An aspartate on a target strand stood out at this site, a negative charge set between two valines. The target was the preprotein translocase subunit SecB from Microbacterium, and the binder was a nanobody. All structures and outcomes here were computed, and none was confirmed by experiment.

Target sequence: MSEIRTIPTDDEIAAIHNLIKRSALAAVEFHEVSATRLDENRQREENEDAVDVSLTAEHFIGDGRFGIRLVVKLYPYMGEIGVTVAGEYEVSDAEPIDDTAVRAFGNEVGVMTLVPYLREAVSSLSTRVFGKPLLMPTFERGAVGFDLGAVEK

Starting nanobody: QVQLVESGGGSVQAGGSLRLSCAASGNTKSIAVMGWFRQAPGKEREGVAALRKRGGTTYYADSVKGRFTVSLDNAKNTVYLQMNSLKPEDTALYYCAAANFFIENGPLLPGNYKYWGQGTQVTVSA

Predicted structure:
Amino acid sequence: MSEIRTIPTDDEIAAIHNLIKRSALAAVEFHEVSATRLDENRQREENEDAVDVSLTAEHFIGDGRFGIRLVVKLYPYMGEIGVTVAGEYEVSDAEPIDDTAVRAFGNEVGVMTLVPYLREAVSSLSTRVFGKPLLMPTFERGAVGFDLGAVEK
Amino acid sequence: QVQLVESGGGSVQAGGSLRLSCAASGNTKSIAVMGWFRQAPGKEREGVAALRKRGGTTYYADSVKGRFTVSLDNAKNTVYLQMNSLKPEDTALYYCAAANFFIENGPLLPGNYKYWGQGTQVTVSA
Repeated sequence: MSEIRTIPTDDEIAAIHNLIKRSALAAVEFHEVSATRLDENRQREENEDAVDVSLTAEHFIGDGRFGIRLVVKLYPYMGEIGVTVAGEYEVSDAEPIDDTAVRAFGNEVGVMTLVPYLREAVSSLSTRVFGKPLLMPTFERGAVGFDLGAVEK
Repeated sequence: QVQLVESGGGSVQAGGSLRLSCAASGNTKSIAVMGWFRQAPGKEREGVAALRKRGGTTYYADSVKGRFTVSLDNAKNTVYLQMNSLKPEDTALYYCAAANFFIENGPLLPGNYKYWGQGTQVTVSA
């Protein structure tokens, strides 16, 4: 697995600020909402208090807009939960949308904007399907991120 | 709630080997993943290797694949990093880390780890 750089350079910070000025969050949409309860015959295991999480950040660039999407899968002892949520941004001018700038924006702004939506969905789904809320872990900056690539000379 | 203590660091010539150990104590039942990170002077902390406790899946940085091996002794709650074919570029302060959530797409990202050891120095001479 390749090493990932998520801390922006000064130029990348300037690009993030530029994107913030040029764009507005236009939509937050759920693309997947699922929960499955596993059968009652499972025995408790040594690591049953631990939670496996598959968390993916994705980005998209289109004409005059870009998006950040989070895909989470949670594997608690009692079942599985899947949630996918996307934030779509409209850009106010005709200047090109830089791919690295969107990824850096995702690391600084886009991912954290979506986390509350994921936490609410996971709590709601687990309450309905497992009979009690599952609290998604606290995300800190850097917990999931886009690779910004090598620093060029 | 979880304490991590590293040991096994030291000085070695290029081509040599070292084995690092990290003993975990406290609420170890809640640990989903343990990992090794390193930080050289003037550089950012980077992921080296990680081990998912459920299933035992391992993850490695490209720079260490084939040379380093992470393993776990469940009875002792101790994770090891076997470092072979060491290079001067491997010189760094090595940290053990753990988390109660295993994040599949970022097993080597420092921000996914909650508990950290104090670090053990590895120095590789040319």

Numbering runs sequentially along each chain, not by an antibody scheme. That aspartate, target Asp52, began in salt bridges with binder Arg52 and Arg54 of CDR2, while CDR3 paired backbone to backbone with target Val51 and Val53.

The first design swapped CDR1 alanine 32 to aspartate, and predicted binding was badly impaired. Alanine had grazed target Ala50, Val51 and Asp52, whereas the variant could not be placed reliably. A larger, acidic side chain plausibly fitted poorly beside the target's aspartate.

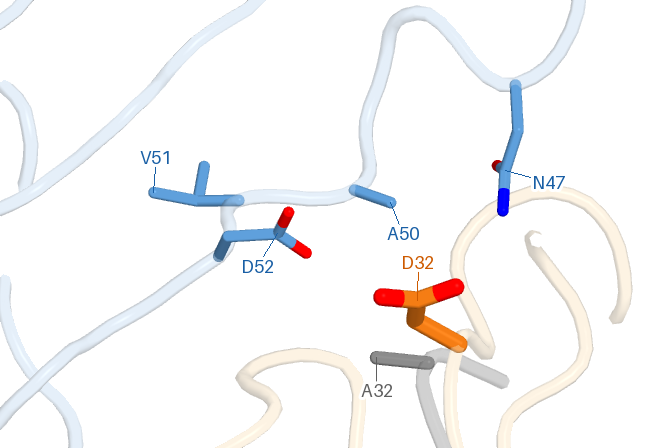
Alanine 32 to aspartate, with the old side chain gray, the new one orange, and target residues including Ala50 and Asp52 blue. Here and below, any dashes link polar atoms that lie close in one sampled model; some don't hold up in repeat predictions, and the text doesn't count them.

Swapping alanine 32 to isoleucine and arginine 54 to asparagine was predicted to be detrimental. No dependable pose emerged. Crowding near the strand or loss of the arginine's salt bridge could have been responsible.

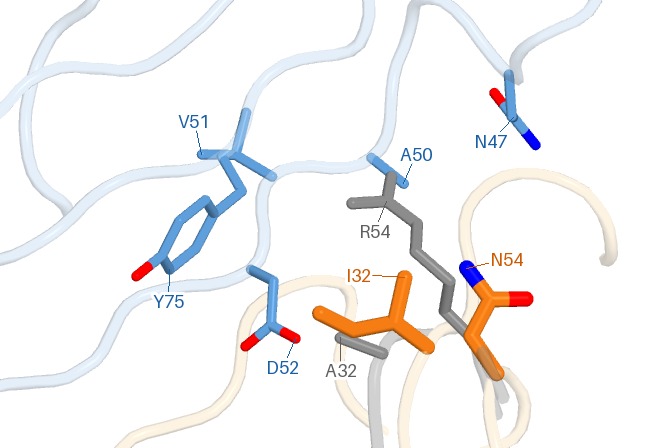
Alanine 32 to isoleucine and arginine 54 to asparagine, near target Ala50, Asp52 and Tyr75.

With CDR3 glutamate 104 changed to aspartate, the modelled binder appeared to bind more tightly. The shorter acid kept the hydrogen bonds to target Val53 and Ser54 and added one to the Leu55 backbone, suggesting that its reach suited the strand. This became the working design.

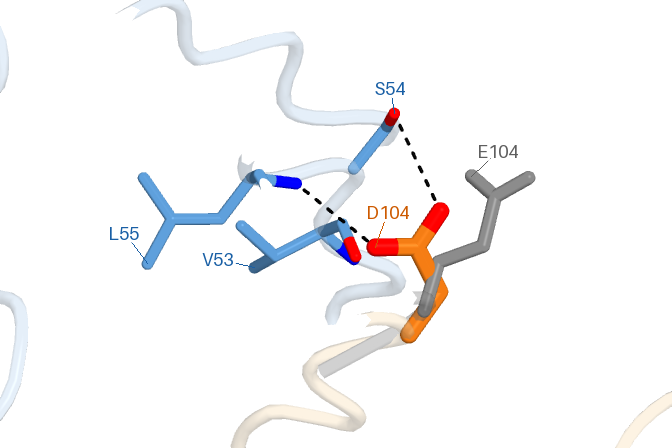
Glutamate 104 to aspartate, beside target Val53, Ser54 and Leu55.

Next came phenylalanine 101 to leucine with leucine 109 to glutamine, both in CDR3: a much worse binder, by prediction. The ring had lain against target Val51, Val53 and Leu135 through Pro137, and the leucine against target Ala143 and Val144. Lost hydrophobic contact was a possible cause, but there was no trustworthy pose to check.

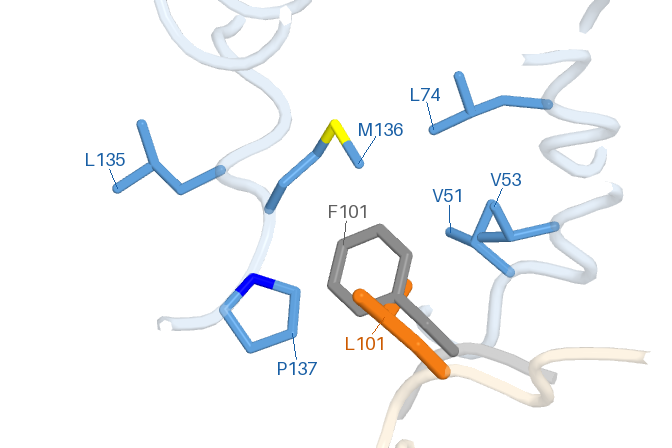
Phenylalanine 101 to leucine, among target Val51, Val53, Met136 and Pro137.

After swapping CDR3 phenylalanine 102 to tyrosine, computed affinity sank below the working design's. The backbone bonds survived, but packing on target Asp52 disappeared, as did binder Asp104's bond to target Leu55. Accommodating the hydroxyl may have nudged the loop.

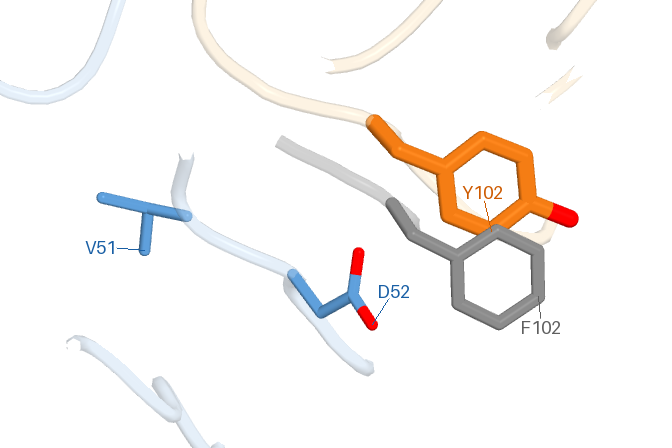
Phenylalanine 102 to tyrosine, beside target Val51 and Asp52.

Combining phenylalanine 101 to tyrosine, phenylalanine 102 to threonine and leucine 109 to isoleucine hindered predicted binding. The pose shifted: binder residue 102 paired with target Val53 and Leu55 instead of Val51 and Val53, and binder Asn100 lost its backbone bond to target Val51. The loop had apparently slid into a less favorable register.

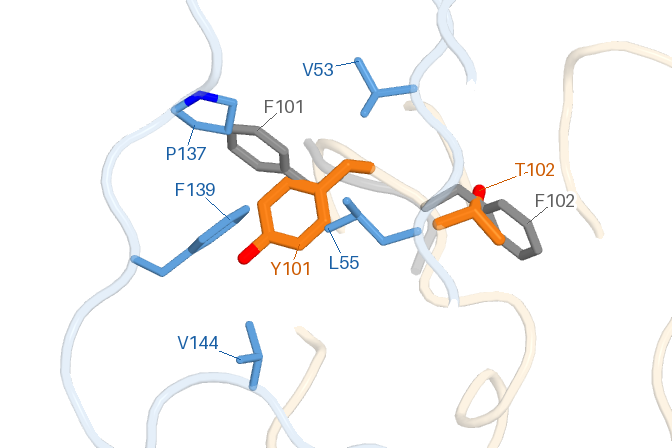
Phenylalanine 101 to tyrosine and phenylalanine 102 to threonine near target Val53 and Leu55, with the old binder overlaid on the new pose.

Swapping CDR1 serine 30 to arginine left predicted binding about unchanged. Serine had only brushed target Asp49 and Ala50. Arginine rested against that aspartate without forming a salt bridge, and the swap was not kept.

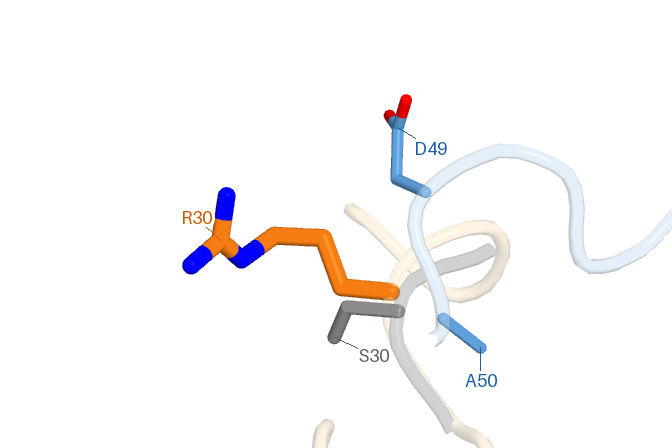
Serine 30 to arginine, near target Asp49 and Ala50.

Phenylalanine 102 to methionine with isoleucine 103 to tyrosine was computed to be beneficial. Methionine preserved the strand contacts, and tyrosine met the same target residues as isoleucine: Val53, Leu55 and Phe139. A ring may have filled that patch better, though the contacts did not explain the gain. Both swaps were carried forward.

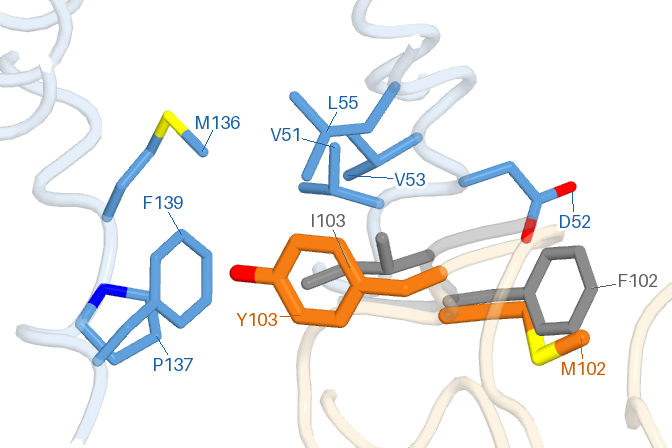
Phenylalanine 102 to methionine and isoleucine 103 to tyrosine, near target Asp52, Leu55 and Phe139.

With methionine 102 to phenylalanine and leucine 109 to phenylalanine, the binder was expected to bind less tightly. Position 102 kept its contacts, but the ring at 109 touched target Val144 without reaching Thr6 as leucine had. Hydrogen bonds elsewhere to target Asp49 and Gly145 also vanished.

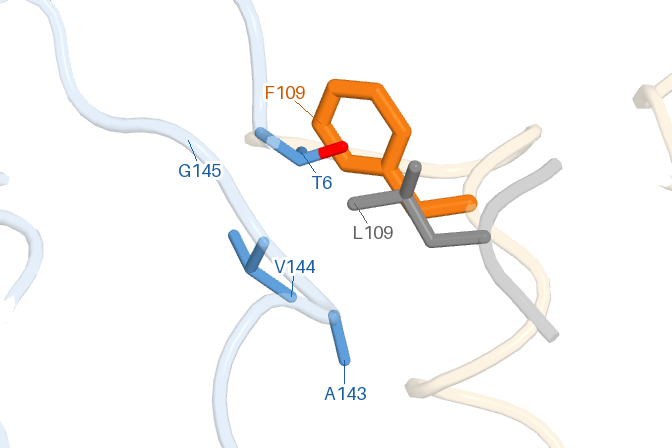
Leucine 109 to phenylalanine, near target Thr6 and Val144.

Another design took methionine 102 and leucine 109 to phenylalanine and added arginine 52 to glutamine: a better binder, by prediction. Glutamine replaced a salt bridge to target Asp52 with a hydrogen bond, and binder Phe109 now lay against target Glu3 through Arg5 and Ala143 through Gly145. Only the glutamine distinguished this from the previous design, so it earned the credit in this background, perhaps by letting the binder settle differently. All three swaps stayed.

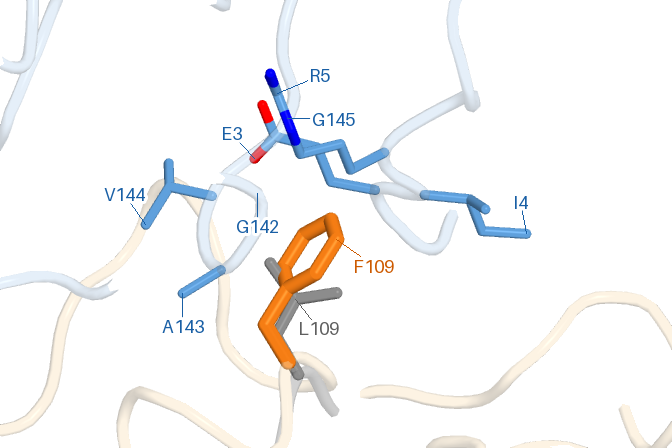
Leucine 109 to phenylalanine, among target Glu3, Ile4, Arg5 and Val144.

Phenylalanine 102 to methionine, phenylalanine 109 to glutamine and CDR3 asparagine 112 to tyrosine raised predicted affinity above the working design's. Glutamine traded broad packing for a hydrogen bond to the target's Gly145 backbone. Tyrosine covered target Phe139 and Val144, hydrophobic residues that asparagine had scarcely reached. The three were kept, their separate contributions unknown.

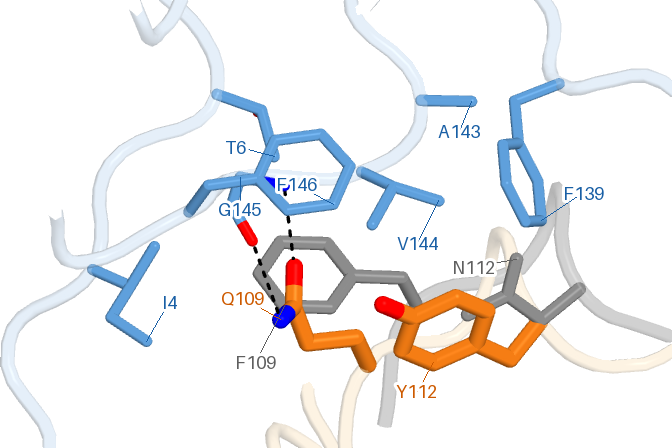
Phenylalanine 109 to glutamine and asparagine 112 to tyrosine, near target Phe139, Val144 and Gly145.

Swapping aspartate 104 to valine hindered modelled binding. Valine kept the backbone pairing with target Val53, but its nonpolar side chain could not hydrogen-bond to target Ser54 or Leu55. Binder Asn105 picked up bonds to both, apparently without making up the loss.

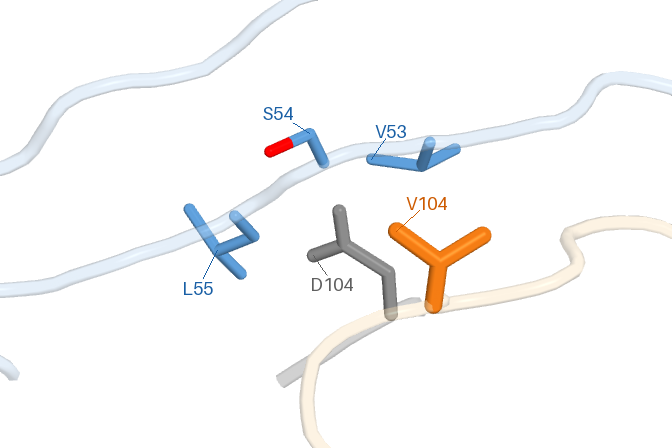
Aspartate 104 to valine, beside target Val53, Ser54 and Leu55.

With methionine 102 to phenylalanine and tyrosine 103 to phenylalanine, predicted binding improved. Contacts at 102 were unchanged, while binder Phe103 kept its partners and added target Met136 and Pro137. Shedding the hydroxyl may have suited that hydrophobic patch, although neither swap was tested alone. Both entered the working design.

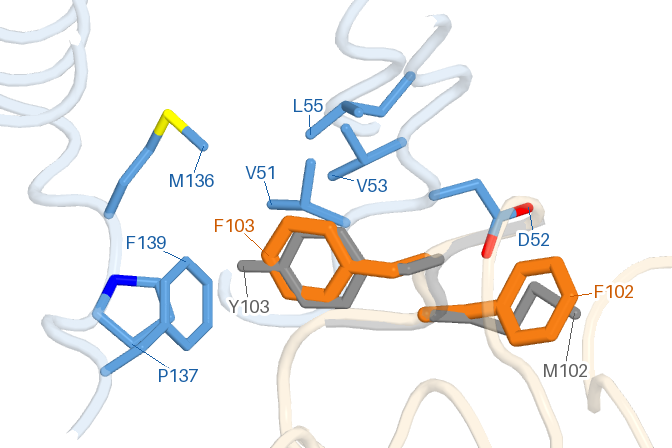
Methionine 102 and tyrosine 103 to phenylalanine, near target Asp52, Met136, Pro137 and Phe139.

Alanine 32 to isoleucine with phenylalanine 102 to isoleucine was predicted to be strongly detrimental. The old residues had rested on target Ala50 and Asp52, respectively, and the variant found no convincing placement. Branched side chains may have crowded the strand.

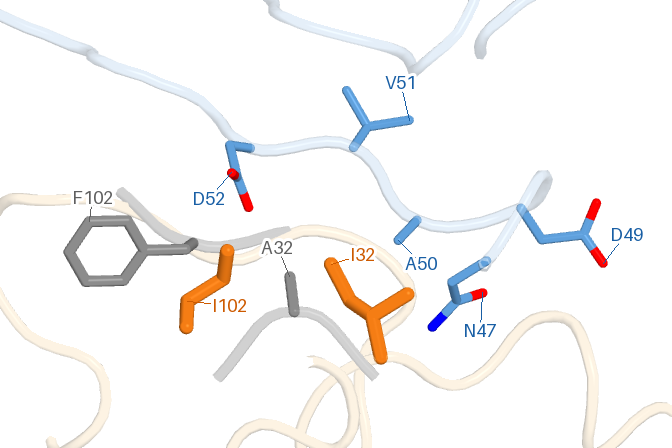
Alanine 32 and phenylalanine 102 to isoleucine, near target Ala50, Val51 and Asp52.

With CDR1 lysine 29 to isoleucine and phenylalanine 101 to leucine, the modelled binder appeared to hold less tightly. Isoleucine lost lysine's contact with target Glu46. Leucine touched target Val51 and Val53 but missed Leu134, Met136 and Pro137, which the larger ring had reached. Either loss could have mattered.

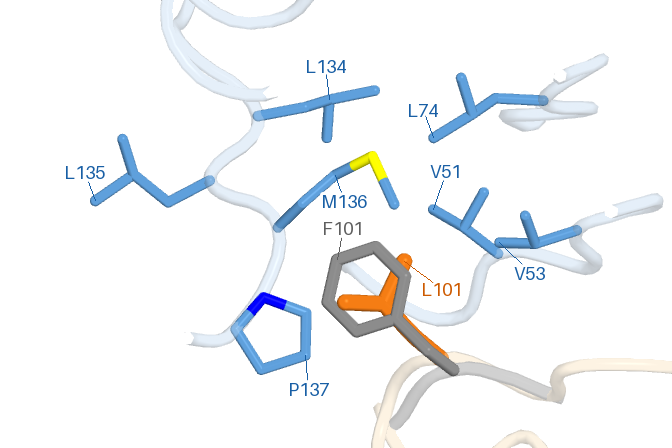
Phenylalanine 101 to leucine, among target Val51, Leu134, Met136 and Pro137.

The best design overall carried arginine 52 to glutamine, isoleucine 103 to phenylalanine, glutamate 104 to aspartate, leucine 109 to glutamine and asparagine 112 to tyrosine. Its interface was modelled confidently, and its predicted binding was far better than the starting nanobody's.

Final sequence: QVQLVESGGGSVQAGGSLRLSCAASGNTKSIAVMGWFRQAPGKEREGVAALQKRGGTTYYADSVKGRFTVSLDNAKNTVYLQMNSLKPEDTALYYCAAANFFFDNGPLQPGYYKYWGQGTQVTVSA

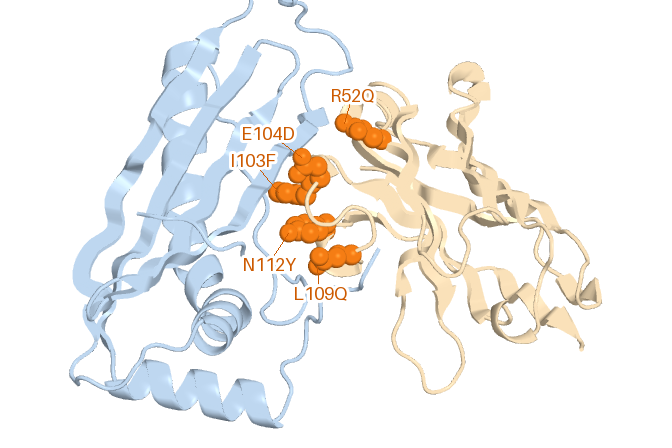
The final complex, with the target pale blue, the binder pale orange and side chains changed from the start as orange spheres.

For this target, the predictions favored a CDR3 paired along the strand from target Val51 to Leu55, with binder phenylalanines at 101 and 103 spanning the hydrophobic surface toward target Met136 and Pro137. Binder position 102 accepted phenylalanine or methionine, and 104 did best as a short, hydrogen-bonding aspartate. Around that core, they favored binder Gln52 and Arg54 facing target Asp52 and, tested only together, polar Gln109 and aromatic Tyr112 on the target loop from Phe139 to Gly145. They disfavored tyrosine at binder position 102, valine at 104 and a shifted strand register. Designs that enlarged binder Ala32 or replaced Phe101 also consistently fared worse, though most carried other swaps too.